The target was the sporulation protein YqfC from Clostridia, possibly just one domain of it: MEEKGERLKLSFGNMLEIPREILMDLPKITLIGDQQFIMENHRGIIEFTGNKVRIAAASGEVEVRGNGLVIRSIFSEEIVLEGKIGSVSFVG

The starting binder was a nanobody (VHH) of 115 residues: QVQLQESGGGLVQAGGSLRLSCAASGSITNPLALTWYRQAPGKQREWVATMYTDGKTDYASSVEGRFTLSRDNAKNTVYLQMNSLKPEDTAVYYCNLVTSTAFYWGQGTQVTVSS

In silico complex, binder last:
Amino acid sequence: MEEKGERLKLSFGNMLEIPREILMDLPKITLIGDQQFIMENHRGIIEFTGNKVRIAAASGEVEVRGNGLVIRSIFSEEIVLEGKIGSVSFVG
Amino acid sequence: QVQLQESGGGLVQAGGSLRLSCAASGSITNPLALTWYRQAPGKQREWVATMYTDGKTDYASSVEGRFTLSRDNAKNTVYLQMNSLKPEDTAVYYCNLVTSTAFYWGQGTQVTVSS
């Protein structure tokens, strides 16, 4: 990465690498506004209501709270939720 | 209203095999995944295996290579074939069905593996 001058934020983003073995285990979460939540590297769903979805991860849980939550899809690769998302928390 | 019924549990010697069934009845709308969990006395419920709607399966590392999921869509039934059973596999096995809007549990079936 070319450091410097006043491009520090871009340069550091390009230079930072998370070890591959750690990255492969971590949940990867994508939010599309407050209406869609996508999670890769999940270990299944622990709890599901219209206001709360708890999803297992390798080292804890991801909790999604909101209103009108539905599960659009569940596959080995990813879980997709839709609804009005209020918060996403990493637990434990 | 969906009902899940597990069956196929019992007593088996170590090294033996059992096949569990999870049969779903009622009107199932948008099924997404069927999961087996197990719970031994005094322990927390443990994830075992999940079958997704595209037919892919995931297994806990403790059972991978020994347990196999399969399904019979005509009977709305998912099977868990358990081979090379060990005493530590002793537990009540529960199936769970997740749909787009709902989460259903069976009542459980006991599996006991003696040495």

Residues are numbered sequentially along each chain, not by an antibody scheme. Nothing was measured in a lab: the structures were predicted, and the effect of each mutation was judged by computation.

The site combined strand residues of the target, including Ile46, Glu47, Phe48, Ile71, Ile74 and Phe75, with loop residues such as His42, Ile45, Ser76 and Glu77. The binder's CDR1 lay against Ile71 and Ile74, while its CDR2 covered His42 and the stretch from Ile74 to Glu77. CDR3 reached Ile71, Ile74 and the run from Ile45 to Phe48, and the framework residue Tyr37 hydrogen-bonded to the backbone of the target's Ile45. All mutations were in the binder, each made on the best design so far.

## Candidate 1: Tyr52Glu

Tyr52, in CDR2, packed against the target's His42, Ile74, Phe75 and Ser76. With glutamate there, the candidate ranked worse than the starting design. It had no reliable predicted pose, so its contacts were unknown. Trading a broad aromatic ring for a carboxylate probably removed packing and brought a charge to a largely nonpolar patch.

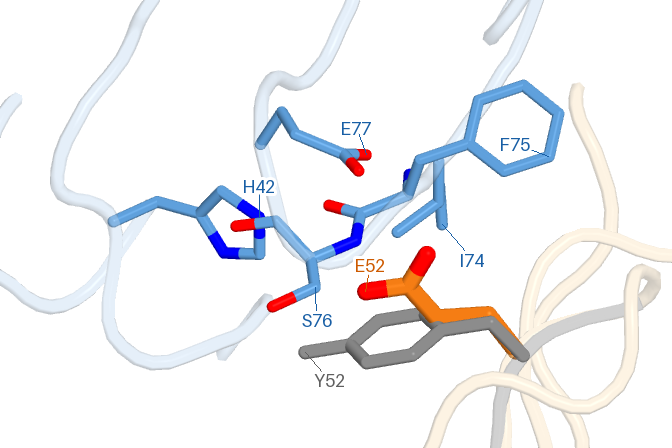
Tyr52Glu overlaid on the earlier pose, with the old side chain in gray, the new one in orange, and the target's His42, Ile74, Phe75, Ser76 and Glu77 in blue. These views use one predicted model apiece and draw its polar contacts as dashes; the text goes by what most predictions agree on, which may be fewer bonds.

## Candidate 2: Leu32Pro

In CDR1, Leu32 rested on two target isoleucines, Ile71 and Ile74. The proline variant was expected to be a weaker binder, and it could not be placed on the target with confidence. Proline reaches less far than leucine and restricts the backbone, and either could have spoiled this hydrophobic contact.

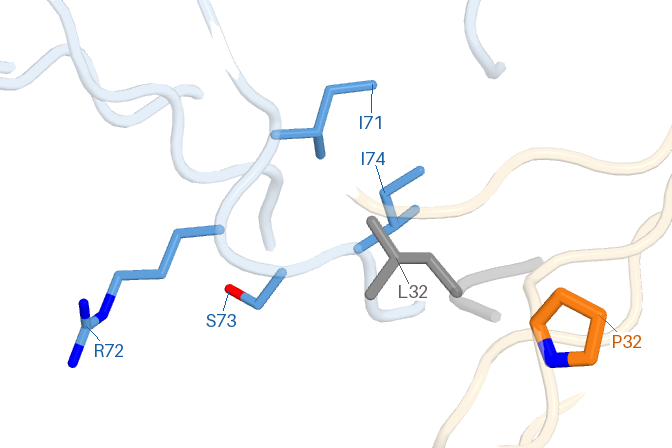
Leu32Pro overlaid on the earlier pose, beside target residues Ile71 to Ile74.

## Candidate 3: Leu32Val

Valine replaced the same leucine, keeping a branched hydrocarbon opposite the target's Ile71 and Ile74. This candidate ranked worse and gave no dependable pose. Since valine is one carbon shorter, the two results at position 32 suggested that being hydrophobic was not enough and that leucine's reach mattered.

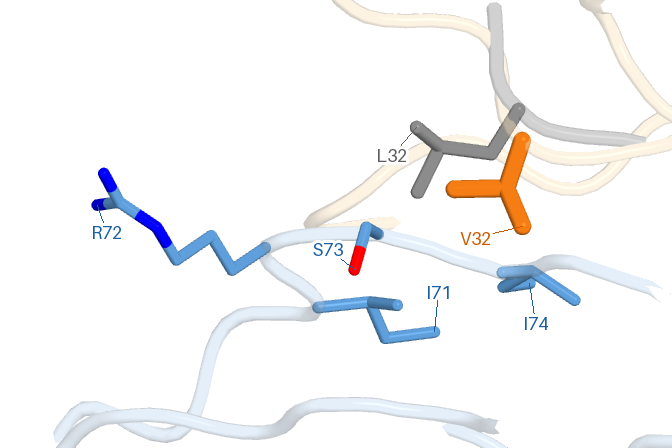
Leu32Val overlaid on the earlier pose, beside target residues Ile71 to Ile74.

## Candidate 4: Tyr52Asp

Aspartate took the place of the ring that covered the target's His42, Ile74, Phe75 and Ser76. The prediction was for a weaker binder, with no convincing arrangement of the complex. Like glutamate, aspartate is charged and offers little nonpolar surface, so it probably could not replace the tyrosine's packing.

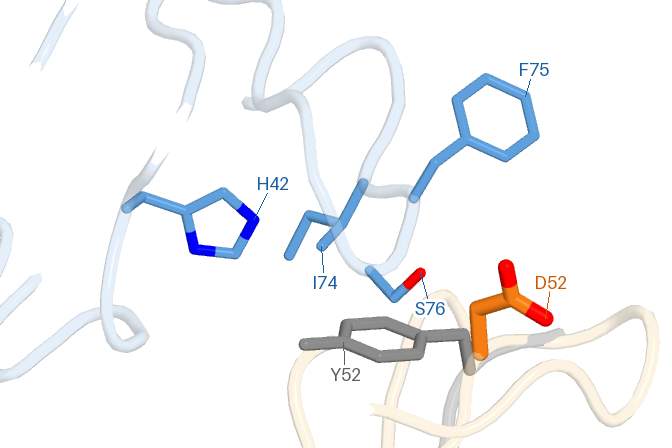
Tyr52Asp with the target's His42, Ile74, Phe75 and Ser76.

## Candidate 5: Asp58Gly

Asp58, in CDR2, made a hydrogen bond to the target's Ser76. Changing it to glycine gave a candidate that ranked worse, and its pose was uncertain. Glycine has no side chain to accept that bond and also loosens the backbone, so either effect could have contributed.

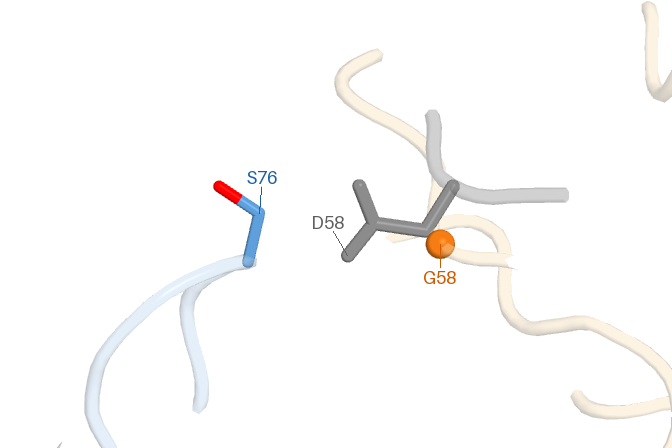
Asp58Gly with the target's Ser76.

## Candidate 6: Asp54Glu

The binder's Asp54, also in CDR2, lay against the target's Phe75. Glutamate, which keeps the charge and adds one methylene, was expected to weaken binding. No trustworthy pose emerged to show why. The longer side chain may have fitted poorly beside the ring, or the loop may have relied on aspartate for its shape.

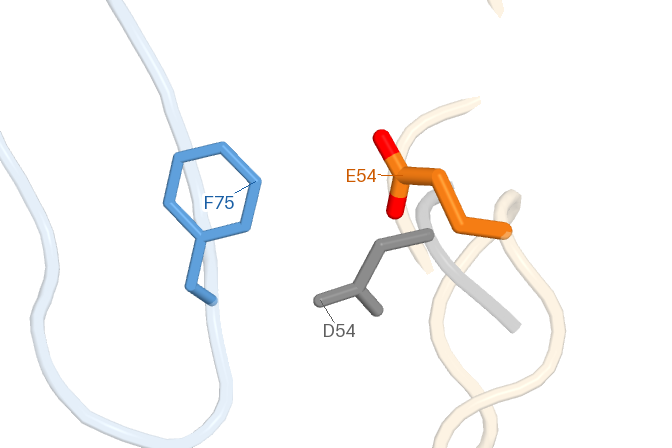
Asp54Glu with the target's Phe75.

## Candidate 7: Thr99Ala

Thr99, in CDR3, only grazed the target's Phe48 and Ile71. The alanine variant ranked better and became the best design so far.

Ala99 was just as marginal a contact, but other binder residues changed their partners. Tyr37 moved its hydrogen bond from the backbone of the target's Ile45 to that of Arg43, Val98 gained packing on Ile45, and Trp105 gained a hydrogen bond to the backbone of Ile46. The benefit therefore seemed indirect, perhaps because a smaller residue let CDR3 and the nearby framework settle differently.

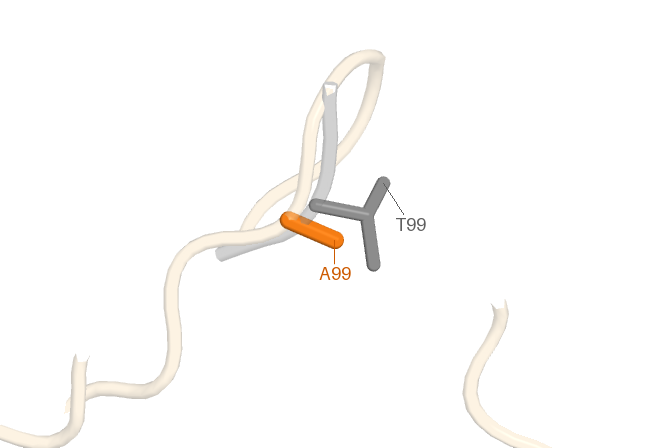
Thr99Ala, with no target residue close enough to be drawn.

## Candidate 8: Asp58Pro

On the design carrying Ala99, proline replaced the aspartate that bonded to the target's Ser76. The result ranked worse. Pro58 made no consistent contact with the target. Although the binder's Ser100 gained a hydrogen bond to the backbone of Ile71, Ala33 lost its packing on Ile74, and both Tyr37 and Trp47 lost their contacts with the target's Arg43. Proline's side chain cannot hydrogen-bond, and its rigid ring may also have shifted the surrounding interface.

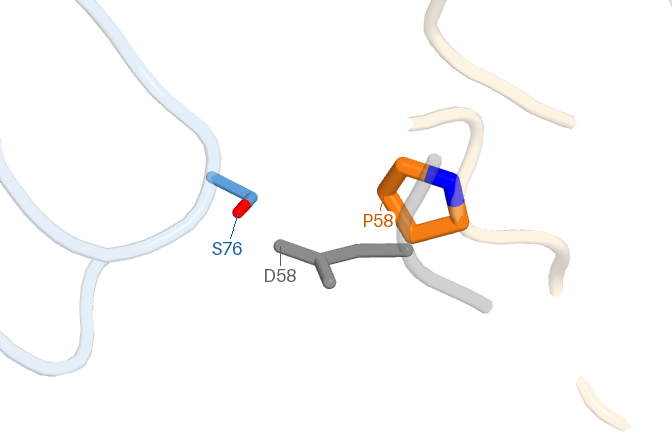
Asp58Pro with the target's Ser76.

## Candidate 9: Thr101Ile

Thr101, in CDR3, made only glancing contact with the target's Phe48 and Val70. With isoleucine there, the design was expected to be a weaker binder. Yet Ile101 packed on Val70, and the binder's Leu32 gained contact with the target's Ser73. These contacts did not explain the decline, a reminder that more packing need not mean a better design.

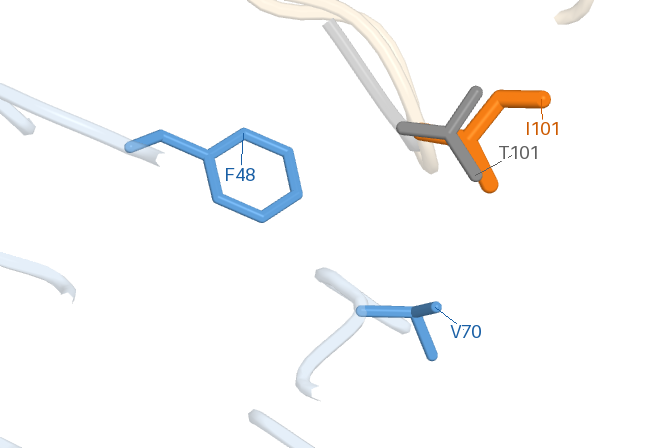
Thr101Ile with the target's Phe48 and Val70.

## Candidate 10: Val98Met

By this point Val98, in CDR3, packed against both Ile45 and Ile74 of the target. Methionine ranked far worse, and the complex could not be modelled with confidence. A compact valine probably suited the space at these two isoleucines, where a longer, more flexible chain may have held the surfaces apart.

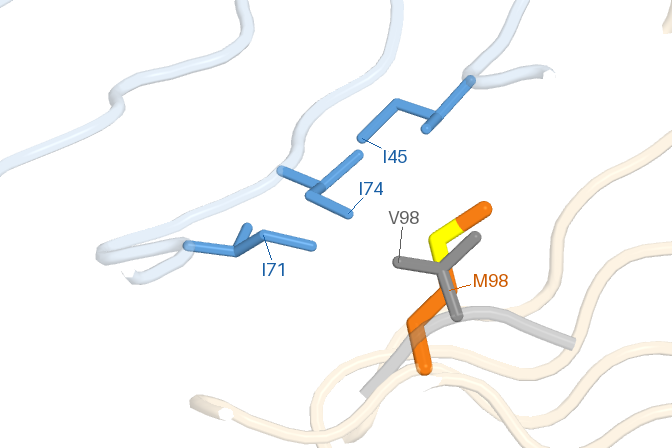
Val98Met with the target's Ile45, Ile71 and Ile74.

## Candidate 11: Thr53Ser

Thr53, in CDR2, just brushed the target's Phe75. Serine was expected to make a stronger binder, and the design with Thr99Ala + Thr53Ser became the best so far.

Ser53 remained at the fringe of Phe75. The new contact lay elsewhere, a hydrogen bond from the binder's Asn96 to the backbone of the target's Ile45. Removing a methyl group may have allowed a small adjustment in how the binder sat, though no local contact accounted for the gain.

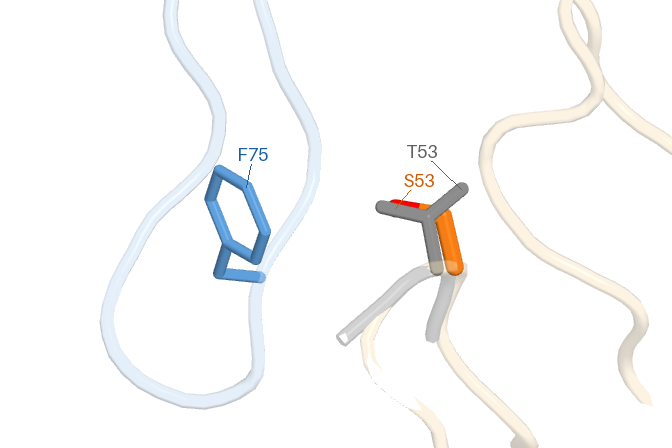
Thr53Ser with the target's Phe75.

## Candidate 12: Asp58Thr

Asp58 still held its hydrogen bond to the target's Ser76 when it was exchanged for threonine. This candidate ranked far worse and lacked a credible pose. Threonine can form hydrogen bonds, but it is neutral, branched and shorter in reach, so it probably could not reproduce the carboxylate's interaction.

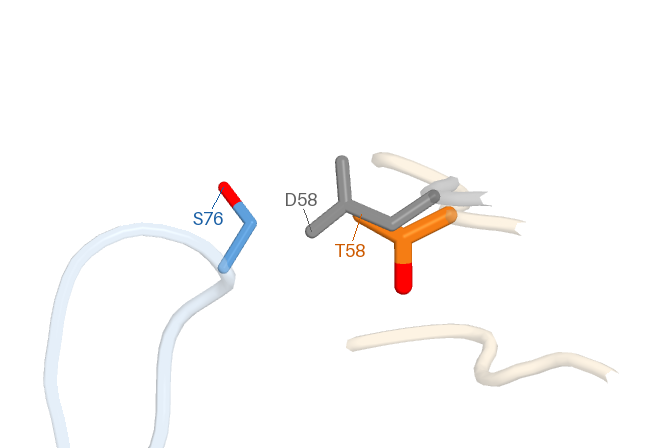
Asp58Thr with the target's Ser76.

## Candidate 13: Asp58Glu

Glutamate lengthened the side chain that bonded to the target's Ser76 while preserving its charge. The outcome was a far weaker predicted binder. Glu58 hardly met Ser76, and the bond from the binder's Asn96 to the Ile45 backbone disappeared, although Thr101 gained packing on the target's Val70. Charge alone was evidently insufficient, and the extra methylene probably put the carboxylate in the wrong place.

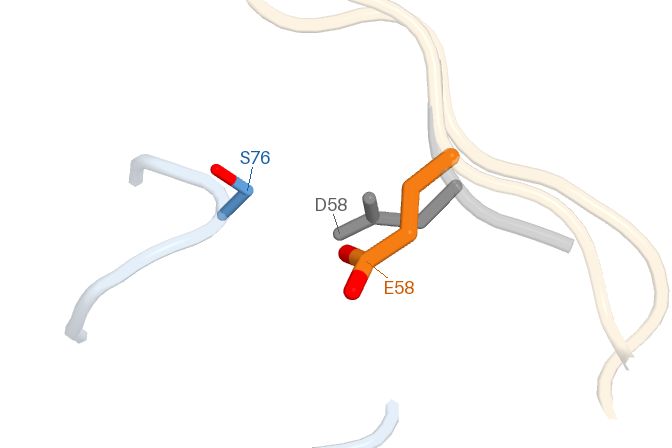
Asp58Glu with the target's Ser76.

## Candidate 14: Tyr52Leu

Leucine offered an uncharged, hydrophobic substitute for the tyrosine lying on the target's His42, Ile74, Phe75 and Ser76. It ranked far worse, with no well-defined pose. Unwanted charge could thus not be the whole explanation at position 52. All three replacements lacked tyrosine's broad, flat ring and its phenolic hydroxyl, and the ring was probably needed to span this patch.

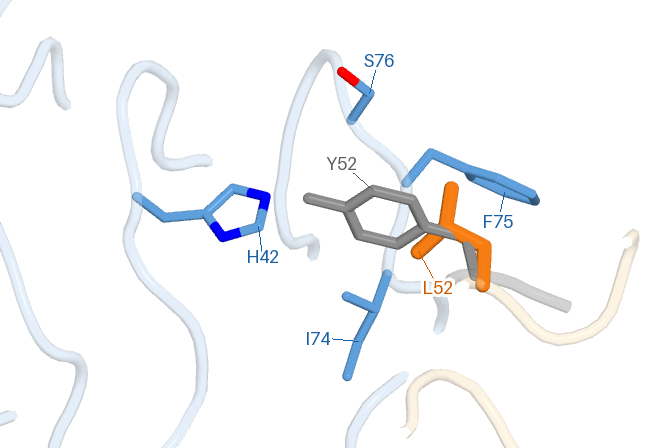
Tyr52Leu overlaid on the earlier pose, with the target's His42, Ile74, Phe75 and Ser76.

## Candidate 15: Phe103Leu

Phe103, in CDR3, packed along the target's Ile45, Ile46, Glu47 and Phe48. The leucine variant ranked far better, making Thr99Ala + Thr53Ser + Phe103Leu the best design so far.

Leu103 touched the same target residues, so the list of contacts did not explain the large gain. A plausible reading was shape: a smaller, more adaptable aliphatic side chain may have nestled against this stretch more comfortably than a rigid ring.

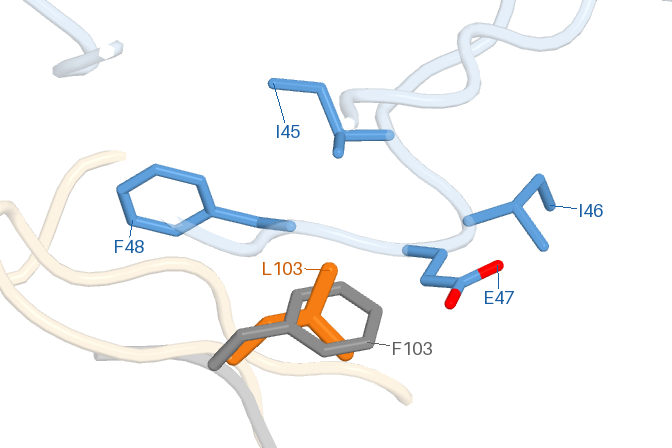
Phe103Leu with the target's Ile45, Ile46, Glu47 and Phe48.

## Candidate 16: Ala33Pro

Ala33, in CDR1, sat against the target's Ile74. Proline in its place was expected to give a weaker binder. Pro33 kept that contact, and the binder's Lys56 gained a hydrogen bond to Ser76. However, neighboring Leu32 came away from both Ile71 and Ile74, and Asp54 left Phe75. Proline probably reshaped CDR1 at its neighbor's expense, in keeping with the earlier signs that Leu32's packing mattered.

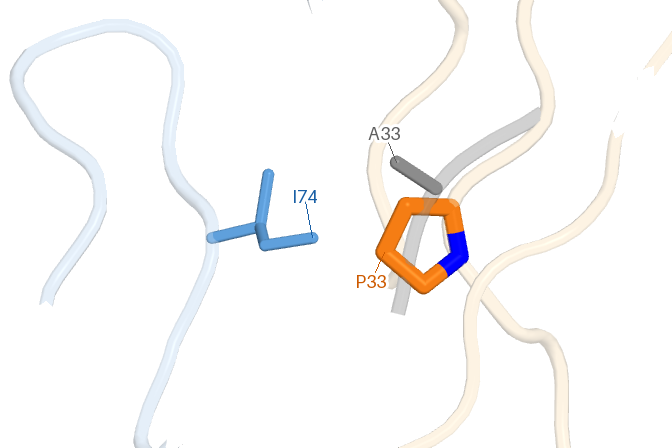
Ala33Pro with the target's Ile74.

## Candidate 17: Leu103Trp

Tryptophan put a large double ring where Leu103 lay along the target's Ile45 to Phe48. The candidate ranked far worse.

Trp103 touched the same stretch, but the interface around it rearranged. The binder's Tyr37 switched its hydrogen bond from the Arg43 backbone back to that of Ile45, and both Tyr37 and the binder's Arg45 lost their packing on the target's Ile46. New contacts from Val98 to Phe48 and from Ser100 to the Ile71 backbone did not compensate. The bulk probably pushed the framework off Ile46, consistent with leucine outranking both aromatic residues here.

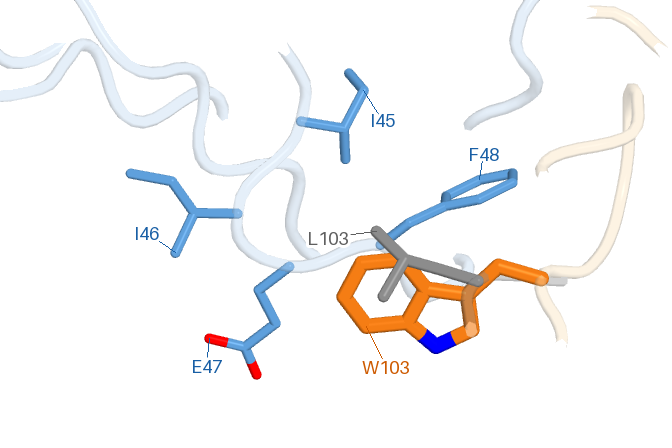
Leu103Trp with the target's Ile45, Ile46, Glu47 and Phe48.

## Candidate 18: Asp58Asn

Asparagine has nearly the shape of the aspartate that bonded to the target's Ser76, but no charge. This variant was expected to bind more weakly. Asn58 kept no stable contact with the target. Together with the other substitutions here, that suggested the bond to Ser76 needed both a carboxylate and aspartate's particular length.

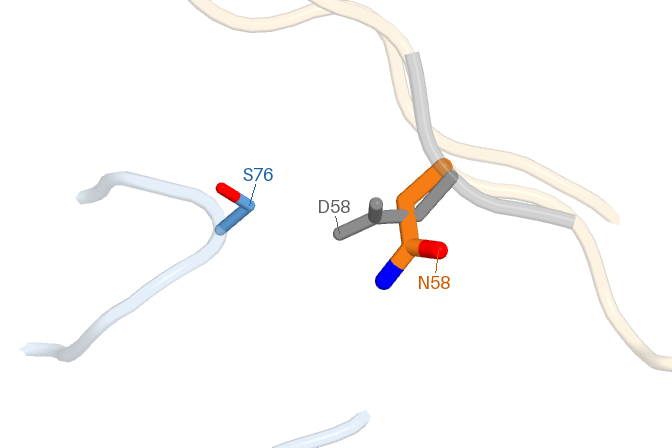
Asp58Asn with the target's Ser76.

## The final design and what the target wants

The best design overall was candidate 15, carrying Thr53Ser + Thr99Ala + Phe103Leu. It ranked far better than the start, and its interface was predicted with confidence.

Its sequence was: QVQLQESGGGLVQAGGSLRLSCAASGSITNPLALTWYRQAPGKQREWVATMYSDGKTDYASSVEGRFTLSRDNAKNTVYLQMNSLKPEDTAVYYCNLVASTALYWGQGTQVTVSS

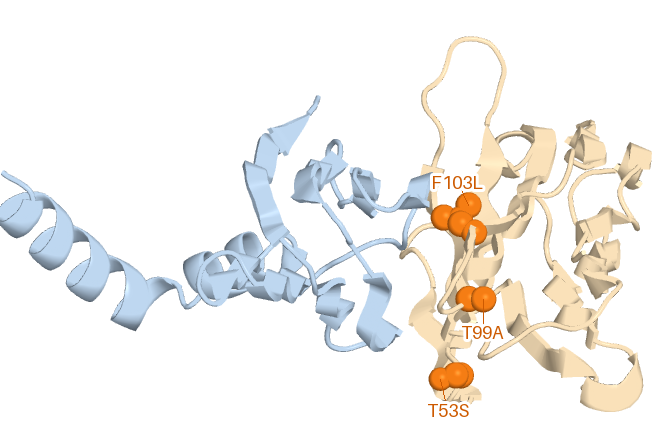
The whole final complex, with the target in pale blue, the binder in pale orange, and the side chains that differ from the start as orange spheres.

The predictions favored closely fitted packing on the target's hydrophobic residues. On the binder, that meant leucine at 32 to reach Ile71 and Ile74, alanine beside it at 33, compact valine at 98 against Ile45 and Ile74, and tyrosine at 52 across His42 and Ile74 to Ser76. Along the target's Ile45 to Phe48, they preferred leucine at 103 to either aromatic residue tried.

Among the polar positions, they favored aspartate at 58 for the hydrogen bond to Ser76, and aspartate over glutamate at 54 beside Phe75. The final model also had hydrogen bonds from the binder's Tyr37, Asn96 and Trp105 to the target backbone at Arg43, Ile45 and Ile46, respectively. Salt bridges joined the binder's Lys56 to Glu77 and its Arg45 to Glu61, though that arginine also lay near the like-charged Arg54 of the target. None of these five binder residues was mutated, so their individual value remained untested.

At the margins, the predictions favored small side chains, serine at 53 and alanine at 99, probably for indirect reasons. They argued against proline at 32, 33 or 58, against replacing the ring at 52 with an acid or leucine, and against extra bulk at 98, 101 or 103, even where it added contacts.